# Substitutions in a minibinder against yeast sulfiredoxin

The target is sulfiredoxin from Saccharomyces cerevisiae.

Target sequence: MSLQSNSVKPTEIPLSEIRRPLAPVLDPQKIDAMVATMKGIPTASKTCSLEQAEAAASAGELPPVDVLGVRVKGQTLYYAFGGCHRLQAYDRRARETQNAAFPVRCRVLPATPRQIRMYLGSSLDIE

Starting binder: SSYRSDLLFLLLSLMAIMPVSEKELYRIVRKVIRHMHNDEEISRKDMRRFIRLARRFLKENPGLFSPSERREFREALDRLEQ

Modelled complex:
């Protein structure tokens, strides 16, 4: 039933394939810092020390976005589970590179339809 | 980090098995999810409430967990409470 997420290797999923059901509460300075990180420019923020920013900028990567993957009729649907600021940074990069399918570094966590409904906050008739 | 990993494990486990009738636990689970969604730390008060309600759920529902699941769940809670 449970899965230890620390053993899952990151993978890339096109930004256009990631569903983002929860309304974000956004801090523009965090988005700016993350875009700078993706471009190799270290920038500290409220939640990211300068040391952490320097390490991430050196690699040109953001921490992987956790994504719930649910199988529906032979297809996998992807729901972002956190990472709202990182996804906004990816949105900006997608616009800058004219690539709506900009690759997002993700950690895919298998989920059941019940877990998705509980995540979305929908009333549950378990199917 | 092991903090985020433990929290994610606990949330996914609860979302798999927690009945909607567990209103208090569900409300705090939703609050924790919203904080993780925004990449925010969870207040010490809210974390203590989450842990307390999750421990009560584990204790009151022994049949919903296998022995290994119960141990893993309890250990994750212990690490978060440290």
């Amino acid at each position: 039933m449970s899965l230890q997420s620390n053993s899952v290797k990151p993978t890339e999923i096109p930004l256009s394939e990631i569903r983002r059901p929860l309304a974000p509460v956004l801090d523009p300075q965090k988005i700016d810092a993350m875009v700078a990180t993706m471009k190799g420019i270290p920038t500290a923020s409220k939640t990211c020390s300068l040391e952490q920013a320097e390490a991430a900028a050196s690699a040109g990567e953001l921490p992987p976005v956790d994504v719930l993957g649910v199988r529906v009729k032979g297809q996998t649907l992807y729901y972002a589970f956190g990472g709202c600021h990182r996804l906004q940074a990816y949105d900006r990069r997608a616009r800058e590179t004219q690539n709506a399918a900009f690759p997002v570094r993700c950690r895919v966590l298998p989920a059941t339809p019940r877990q998705i409904r509980m995540y979305l906050g929908s009333s549950l008739d378990i199917e | 980090s092991s903090y985020r990993s433990d929290l994610l494990f606990l949330l996914l486990s609860l979302m798999a098995i927690m009945p909607v009738s567990e209103k208090e636990l569900y409300r705090i689970v939703r609050k924790v999810i919203r904080h993780m969604h925004n990449d925010e730390e969870i207040s010490r008060k809210d974390m203590r409430r989450f842990i307390r309600l999750a421990r009560r759920f584990l204790k009151e529902n022994p049949g919903l967990f296998s022995p290994s699941e119960r141990r893993e769940f309890r250990e994750a809670l212990d690490r978060l409470e440290q």

All structures and outcomes here come from computational predictions of the binding interface, not from measurements.

## Met15Leu + Tyr26Leu + Asp39Glu

Q: Binder Met15 touches target Phe81, Tyr26 hydrogen-bonds to target Met118, and Asp39 pairs with target Arg86. What do two leucines and a glutamate do?

A: Predicted binding is about unchanged, so the starting design stays. The longer Glu39 also reaches target His85, but the leucines lose the Phe81 contact and the Met118 hydrogen bond. Gains and losses may cancel.

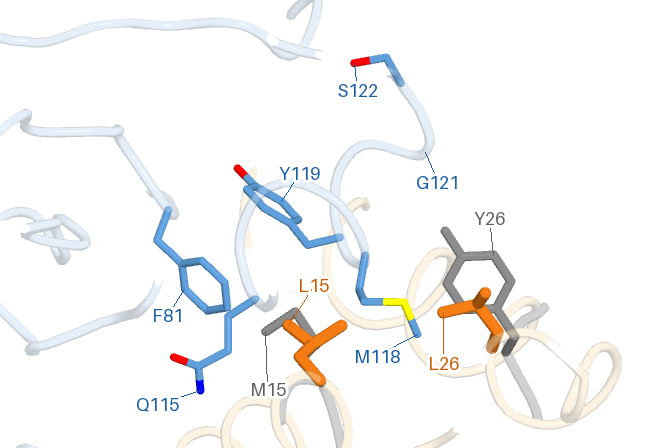
Met15Leu and Tyr26Leu, with old side chains gray, new ones orange, and target residues including Phe81 and Met118 blue. In every panel, a dashed line is a polar contact in that particular model; the text counts only contacts that most of the models share.

## Phe9Asn + Ile33Ser

Q: Binder Phe9 rests on target Leu3, and Ile33 on target Phe81 and Tyr119. What if both become polar?

A: The candidate leaves predicted binding much the same and is set aside. Ser33 loses Phe81, perhaps offset by new hydrogen bonds such as that from Asn9 to the target's Gln4 backbone.

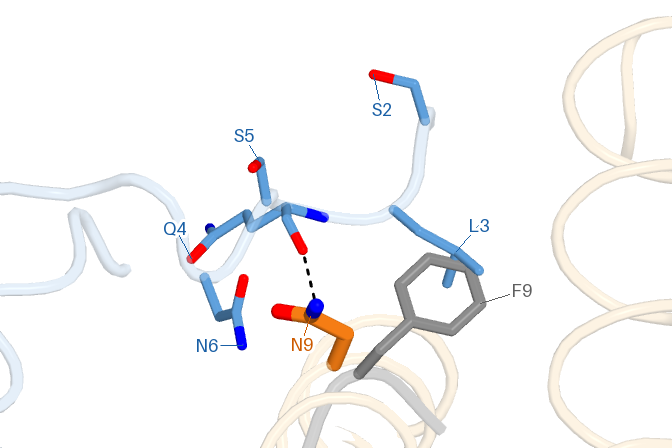
Phe9Asn beside target Leu3 and Gln4.

## Met18Lys + Asn38Trp

Q: The binder's Met18 backbone hydrogen-bonds to target Arg114, and Asn38 to the target's Val25 backbone. How do lysine and tryptophan fare?

A: Predicted binding is greatly reduced, with no reliable placement of the binder. Tryptophan may not fit asparagine's niche, or lysine may repel Arg114.

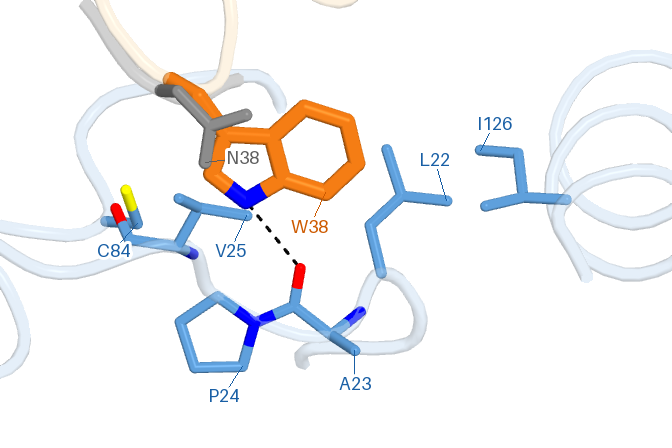
Asn38Trp near target Pro24, Val25 and Cys84.

## Met36Ile + His37Tyr

Q: Binder Met36 grazes the target, while His37 lies against target Leu22 and Cys84. What follows from isoleucine and tyrosine here?

A: Predicted binding is improved, making this the best design so far. Tyr37 keeps those neighbours and adds target Pro24, Ala80 and Phe81, while Ile36 remains peripheral. The larger ring plausibly fills this mostly nonpolar patch better, though neither substitution is tested alone.

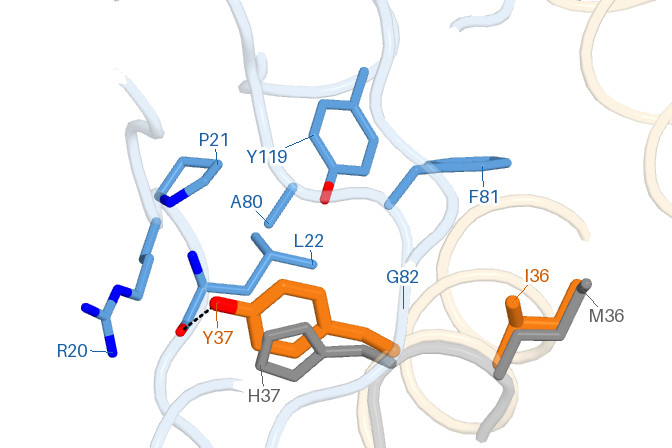
His37Tyr and Met36Ile near target Leu22, Ala80 and Phe81.

## Ala16Trp + Arg30Ile + Arg34Trp

Q: Binder Ala16 sits against target Gln115, Arg30 hydrogen-bonds to the target's Tyr119 backbone, and Arg34 brushes target Leu22. What do bulky hydrophobic replacements do?

A: They are predicted to impair binding severely, leaving no trustworthy complex. Crowding at position 16 or the loss of a hydrogen-bond donor at 30 could contribute.

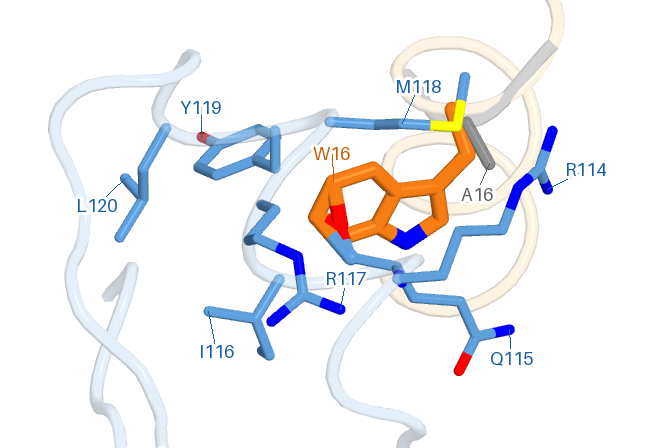
Ala16Trp near target Arg114 and Gln115, with the old binder overlaid on the new pose.

## Leu8Tyr + Pro19Gln + Val20Met

Q: Binder Leu8 contacts target Phe81, while loop residues Pro19 and Val20 skim target Arg114 and Met118. What if all three grow?

A: Predicted binding is sharply reduced, and the binder's position becomes uncertain. Tyrosine might crowd Phe81, and removing proline might loosen the loop.

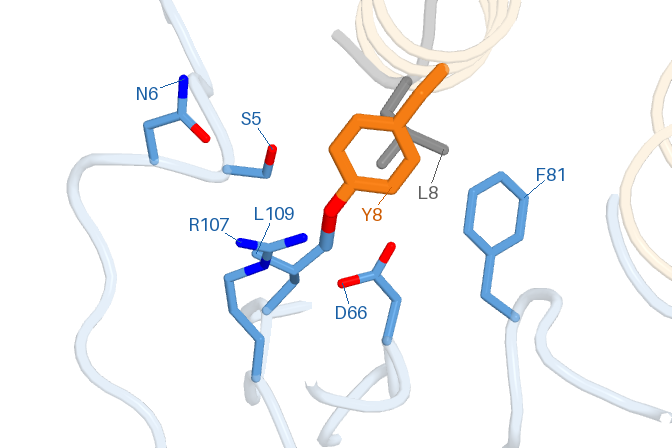
Leu8Tyr near target Asp66, Phe81 and Leu109.

## Met15Trp + Ala16Asp

Q: Binder Met15 nestles among target Phe81, Gln115, Met118 and Tyr119, and Ala16 also meets Gln115. What happens with a large ring and an acid?

A: Predicted binding is greatly reduced. Both positions keep their partners, but binder Ile33 loses Phe81 and binder Arg30 its hydrogen bond to Tyr119. Tryptophan may displace neighbours, or aspartate may be costly to bury.

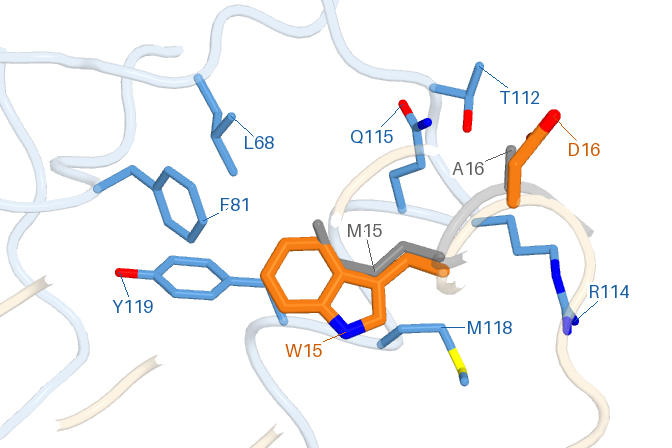
Met15Trp and Ala16Asp near target Phe81, Gln115 and Tyr119.

## Ala16Gln + Glu69Trp

Q: Binder Ala16 adjoins target Arg114 and Gln115, whereas Glu69 has no lasting contact. How do glutamine and tryptophan compare?

A: Predicted binding is essentially unchanged, and neither is kept. Gln16 adds a hydrogen bond to target Thr112, which may merely replace one with water. Position 16 apparently has room for a flexible, neutral side chain.

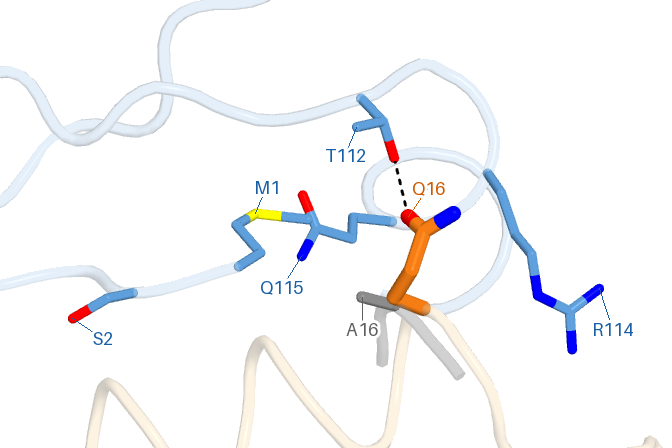
Ala16Gln near target Thr112, Arg114 and Gln115.

## Met15Arg + Ile17Tyr + Tyr26Ser + Ile36Ser

Q: Binder Met15 and Tyr26 both press against target Met118, while Ile17 and Ile36 lie at the interface's edge. What if all become more polar?

A: This candidate is predicted to impair binding greatly and yields no dependable pose. A charge at 15 and a small serine at 26 probably strip nonpolar cover from Met118.

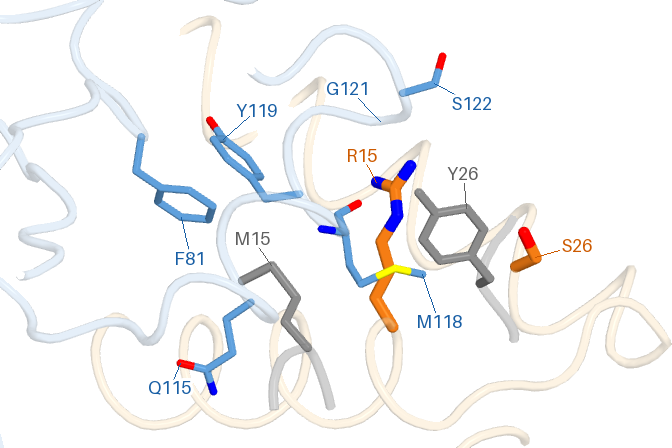
Met15Arg and Tyr26Ser near target Met118 and Tyr119.

## Leu8Ile + Phe9Trp + Arg30His

Q: Binder Leu8, Phe9 and Arg30 meet target Phe81, Leu3 and the Tyr119 backbone, respectively. What do isoleucine, tryptophan and histidine bring?

A: Predicted binding is slightly improved, and all three carry forward. Ile8 retains Phe81, while Trp9 and His30 hydrogen-bond to the target backbone at Met1 and Met118. Rings that both pack and hydrogen-bond may help, although binder Tyr26 loses its own bond to Met118.

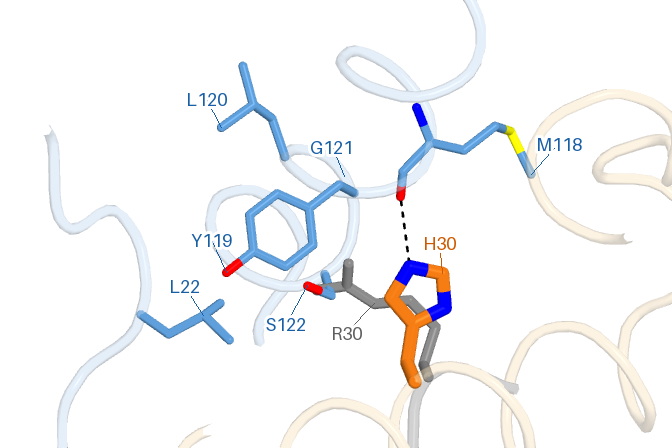
Arg30His near target Met118, Tyr119 and Ser122.

## Met15Leu + Asp39Glu + Glu72Arg + Glu75Ala

Q: Binder Met15 touches target Phe81 and Met118, and Asp39 forms a salt bridge with target Arg86. What if their earlier substitutions return, with Tyr26 intact and two changes outside the interface?

A: Predicted binding is slightly improved, giving a new best design so far. Leu15 gives up Phe81, which binder Leu12 picks up. Glu39 keeps the salt bridge and adds hydrogen bonds to target His85 and, through its backbone, target Lys30. Its reach may pay off now that Tyr26 is present and bonds to Met118 again, but the remote substitutions could also matter.

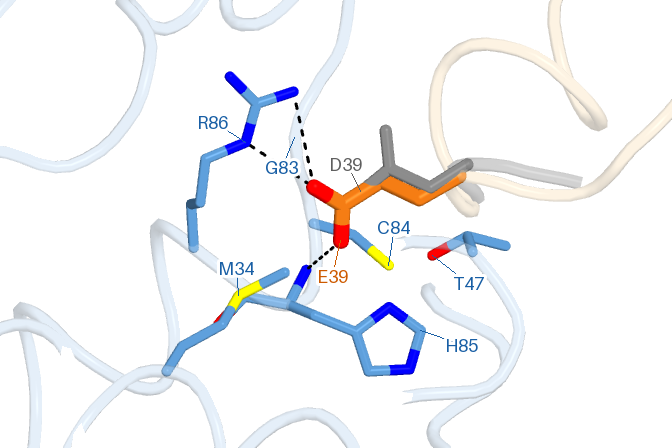
Asp39Glu beside target His85 and Arg86.

## Ile17Trp + Arg34Val + Asn38Leu + Glu40Phe

Q: Of these binder residues, only Asn38 is closely engaged, with target Pro24, Val25 and Cys84. What do hydrophobic replacements do?

A: Predicted binding is heavily reduced, and no convincing arrangement emerges. Leucine's side chain cannot reproduce asparagine's hydrogen bond to the Val25 backbone, one possible cause.

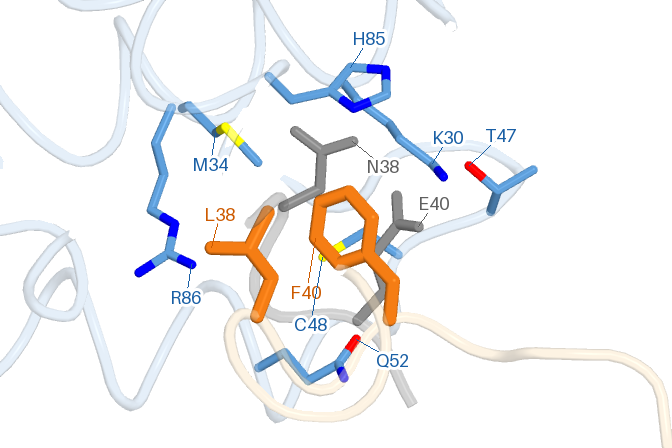
Asn38Leu and Glu40Phe near target Lys30 and His85, with the old binder overlaid on the new pose.

## Arg4His + Tyr26Leu + His30Arg + Ile33Val

Q: Binder Arg4 pairs with target Asp66, Tyr26 and His30 hydrogen-bond to target Met118, and Ile33 contacts target Phe81 and Tyr119. What comes of replacing them together?

A: Predicted binding stays about level, and the candidate is not adopted. Leu26 loses the hydrogen bond, but His4 bonds to Asp66, and Arg30 and Val33 preserve their predecessors' contacts, which likely cushions the change.

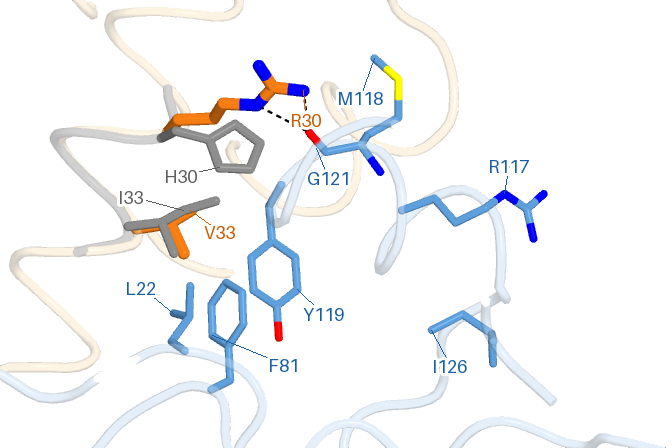
His30Arg and Ile33Val near target Phe81, Met118 and Tyr119.

## Ile8Lys + Leu12Trp + Ser13Thr + Ile33Leu

Q: Binder Ile8, Leu12 and Ile33 surround target Phe81, while Ser13 scarcely reaches target Gln115. How does the interface respond to these substitutions?

A: Predicted binding is roughly unchanged, so none is retained. Lys8 takes over the salt bridge to target Asp66 from binder Arg4, Trp12 trades Phe81 and other partners for target Met1 and Leu3, and Leu33 keeps its contacts. These exchanges seem to balance.

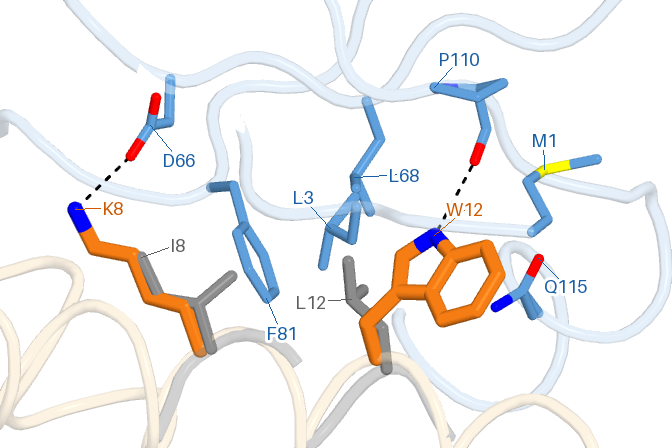
Leu12Trp and Ile8Lys near target Leu3, Asp66 and Phe81.

## Ala16Gln + Pro19Asn + Arg27Lys + Lys31Ile

Q: Binder Ala16 meets target Arg114 and Gln115, while Pro19, Arg27 and Lys31 make little or no contact. How does glutamine at 16 fare in this company?

A: The combination is predicted to impair binding greatly. The binder shifts, and its Leu12 leaves target Phe81 and Leu109. Since Gln16 is tolerated in an earlier candidate, suspicion falls on the others, perhaps the loss of a loop-stiffening proline.

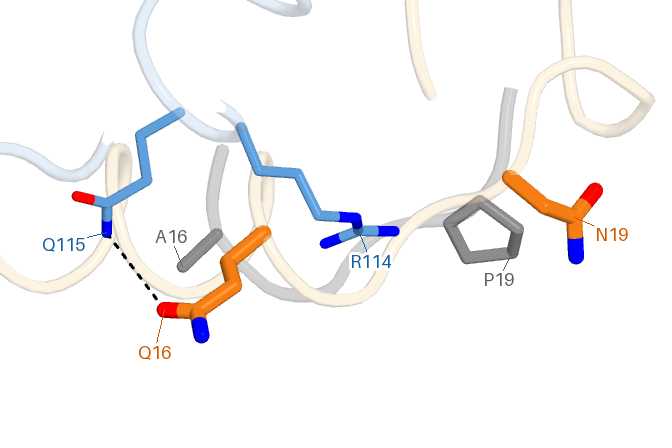
Ala16Gln and Pro19Asn near target Arg114 and Gln115.

## Tyr26Thr + Arg27Leu + Ile36His

Q: Binder Tyr26 covers target Met118, Arg27 brushes the target's C-terminus, and Ile36 now leans on target Phe81. What do threonine, leucine and histidine do?

A: Predicted binding is greatly reduced, with no credible docking. Threonine may be too short to cover Met118 as tyrosine and leucine do, and polar histidine may suit Phe81 poorly.

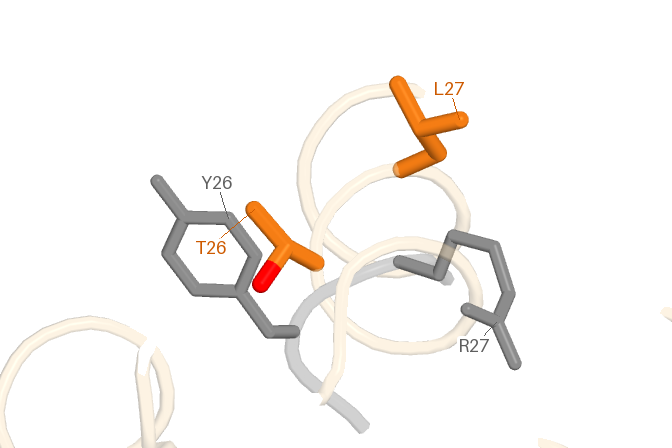
Tyr26Thr and Arg27Leu, with the old binder overlaid on the new pose.

## The final design and what the target wants

The best design overall carries Leu8Ile + Phe9Trp + Met15Leu + Arg30His + Met36Ile + His37Tyr + Asp39Glu + Glu72Arg + Glu75Ala. Its predicted binding is greatly improved over the start, and its interface is modelled with confidence.

Final binder: SSYRSDLIWLLLSLLAIMPVSEKELYRIVHKVIRHIYNEEEISRKDMRRFIRLARRFLKENPGLFSPSERRRFRAALDRLEQ

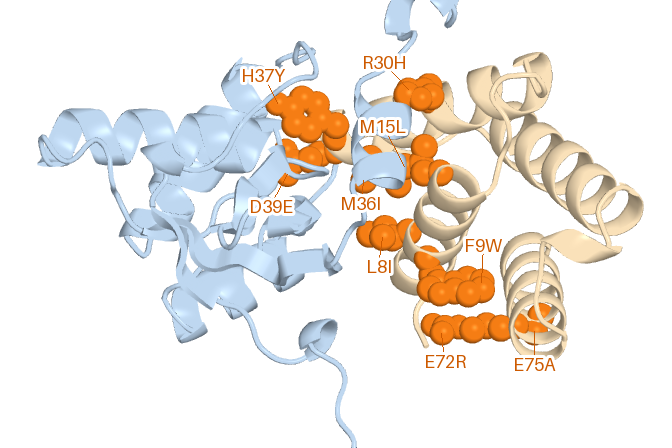
The final complex, with the target pale blue, the binder pale orange and substituted side chains as orange spheres.

The predictions favor medium-sized nonpolar side chains at binder positions 8, 12, 15, 33 and 36, covering the target surface around Phe81, Met118 and Tyr119, though 8, 12 and 33 accept some variety. Beside target Met118, they favor tyrosine or leucine at binder position 26 and a hydrogen-bond donor, histidine or arginine, at 30.

Against the target's Leu22 to Val25 and Gly83 to Arg86 stretches, the preferred binder residues are tyrosine at 37, asparagine at 38 and an acid at 39. A basic or hydrogen-bonding side chain suits target Asp66.

The predictions argue against tryptophan or charge at binder positions 15 and 16, small polar residues at 26, and replacing Pro19 or Asn38, although each warning rests on candidates with several substitutions at once.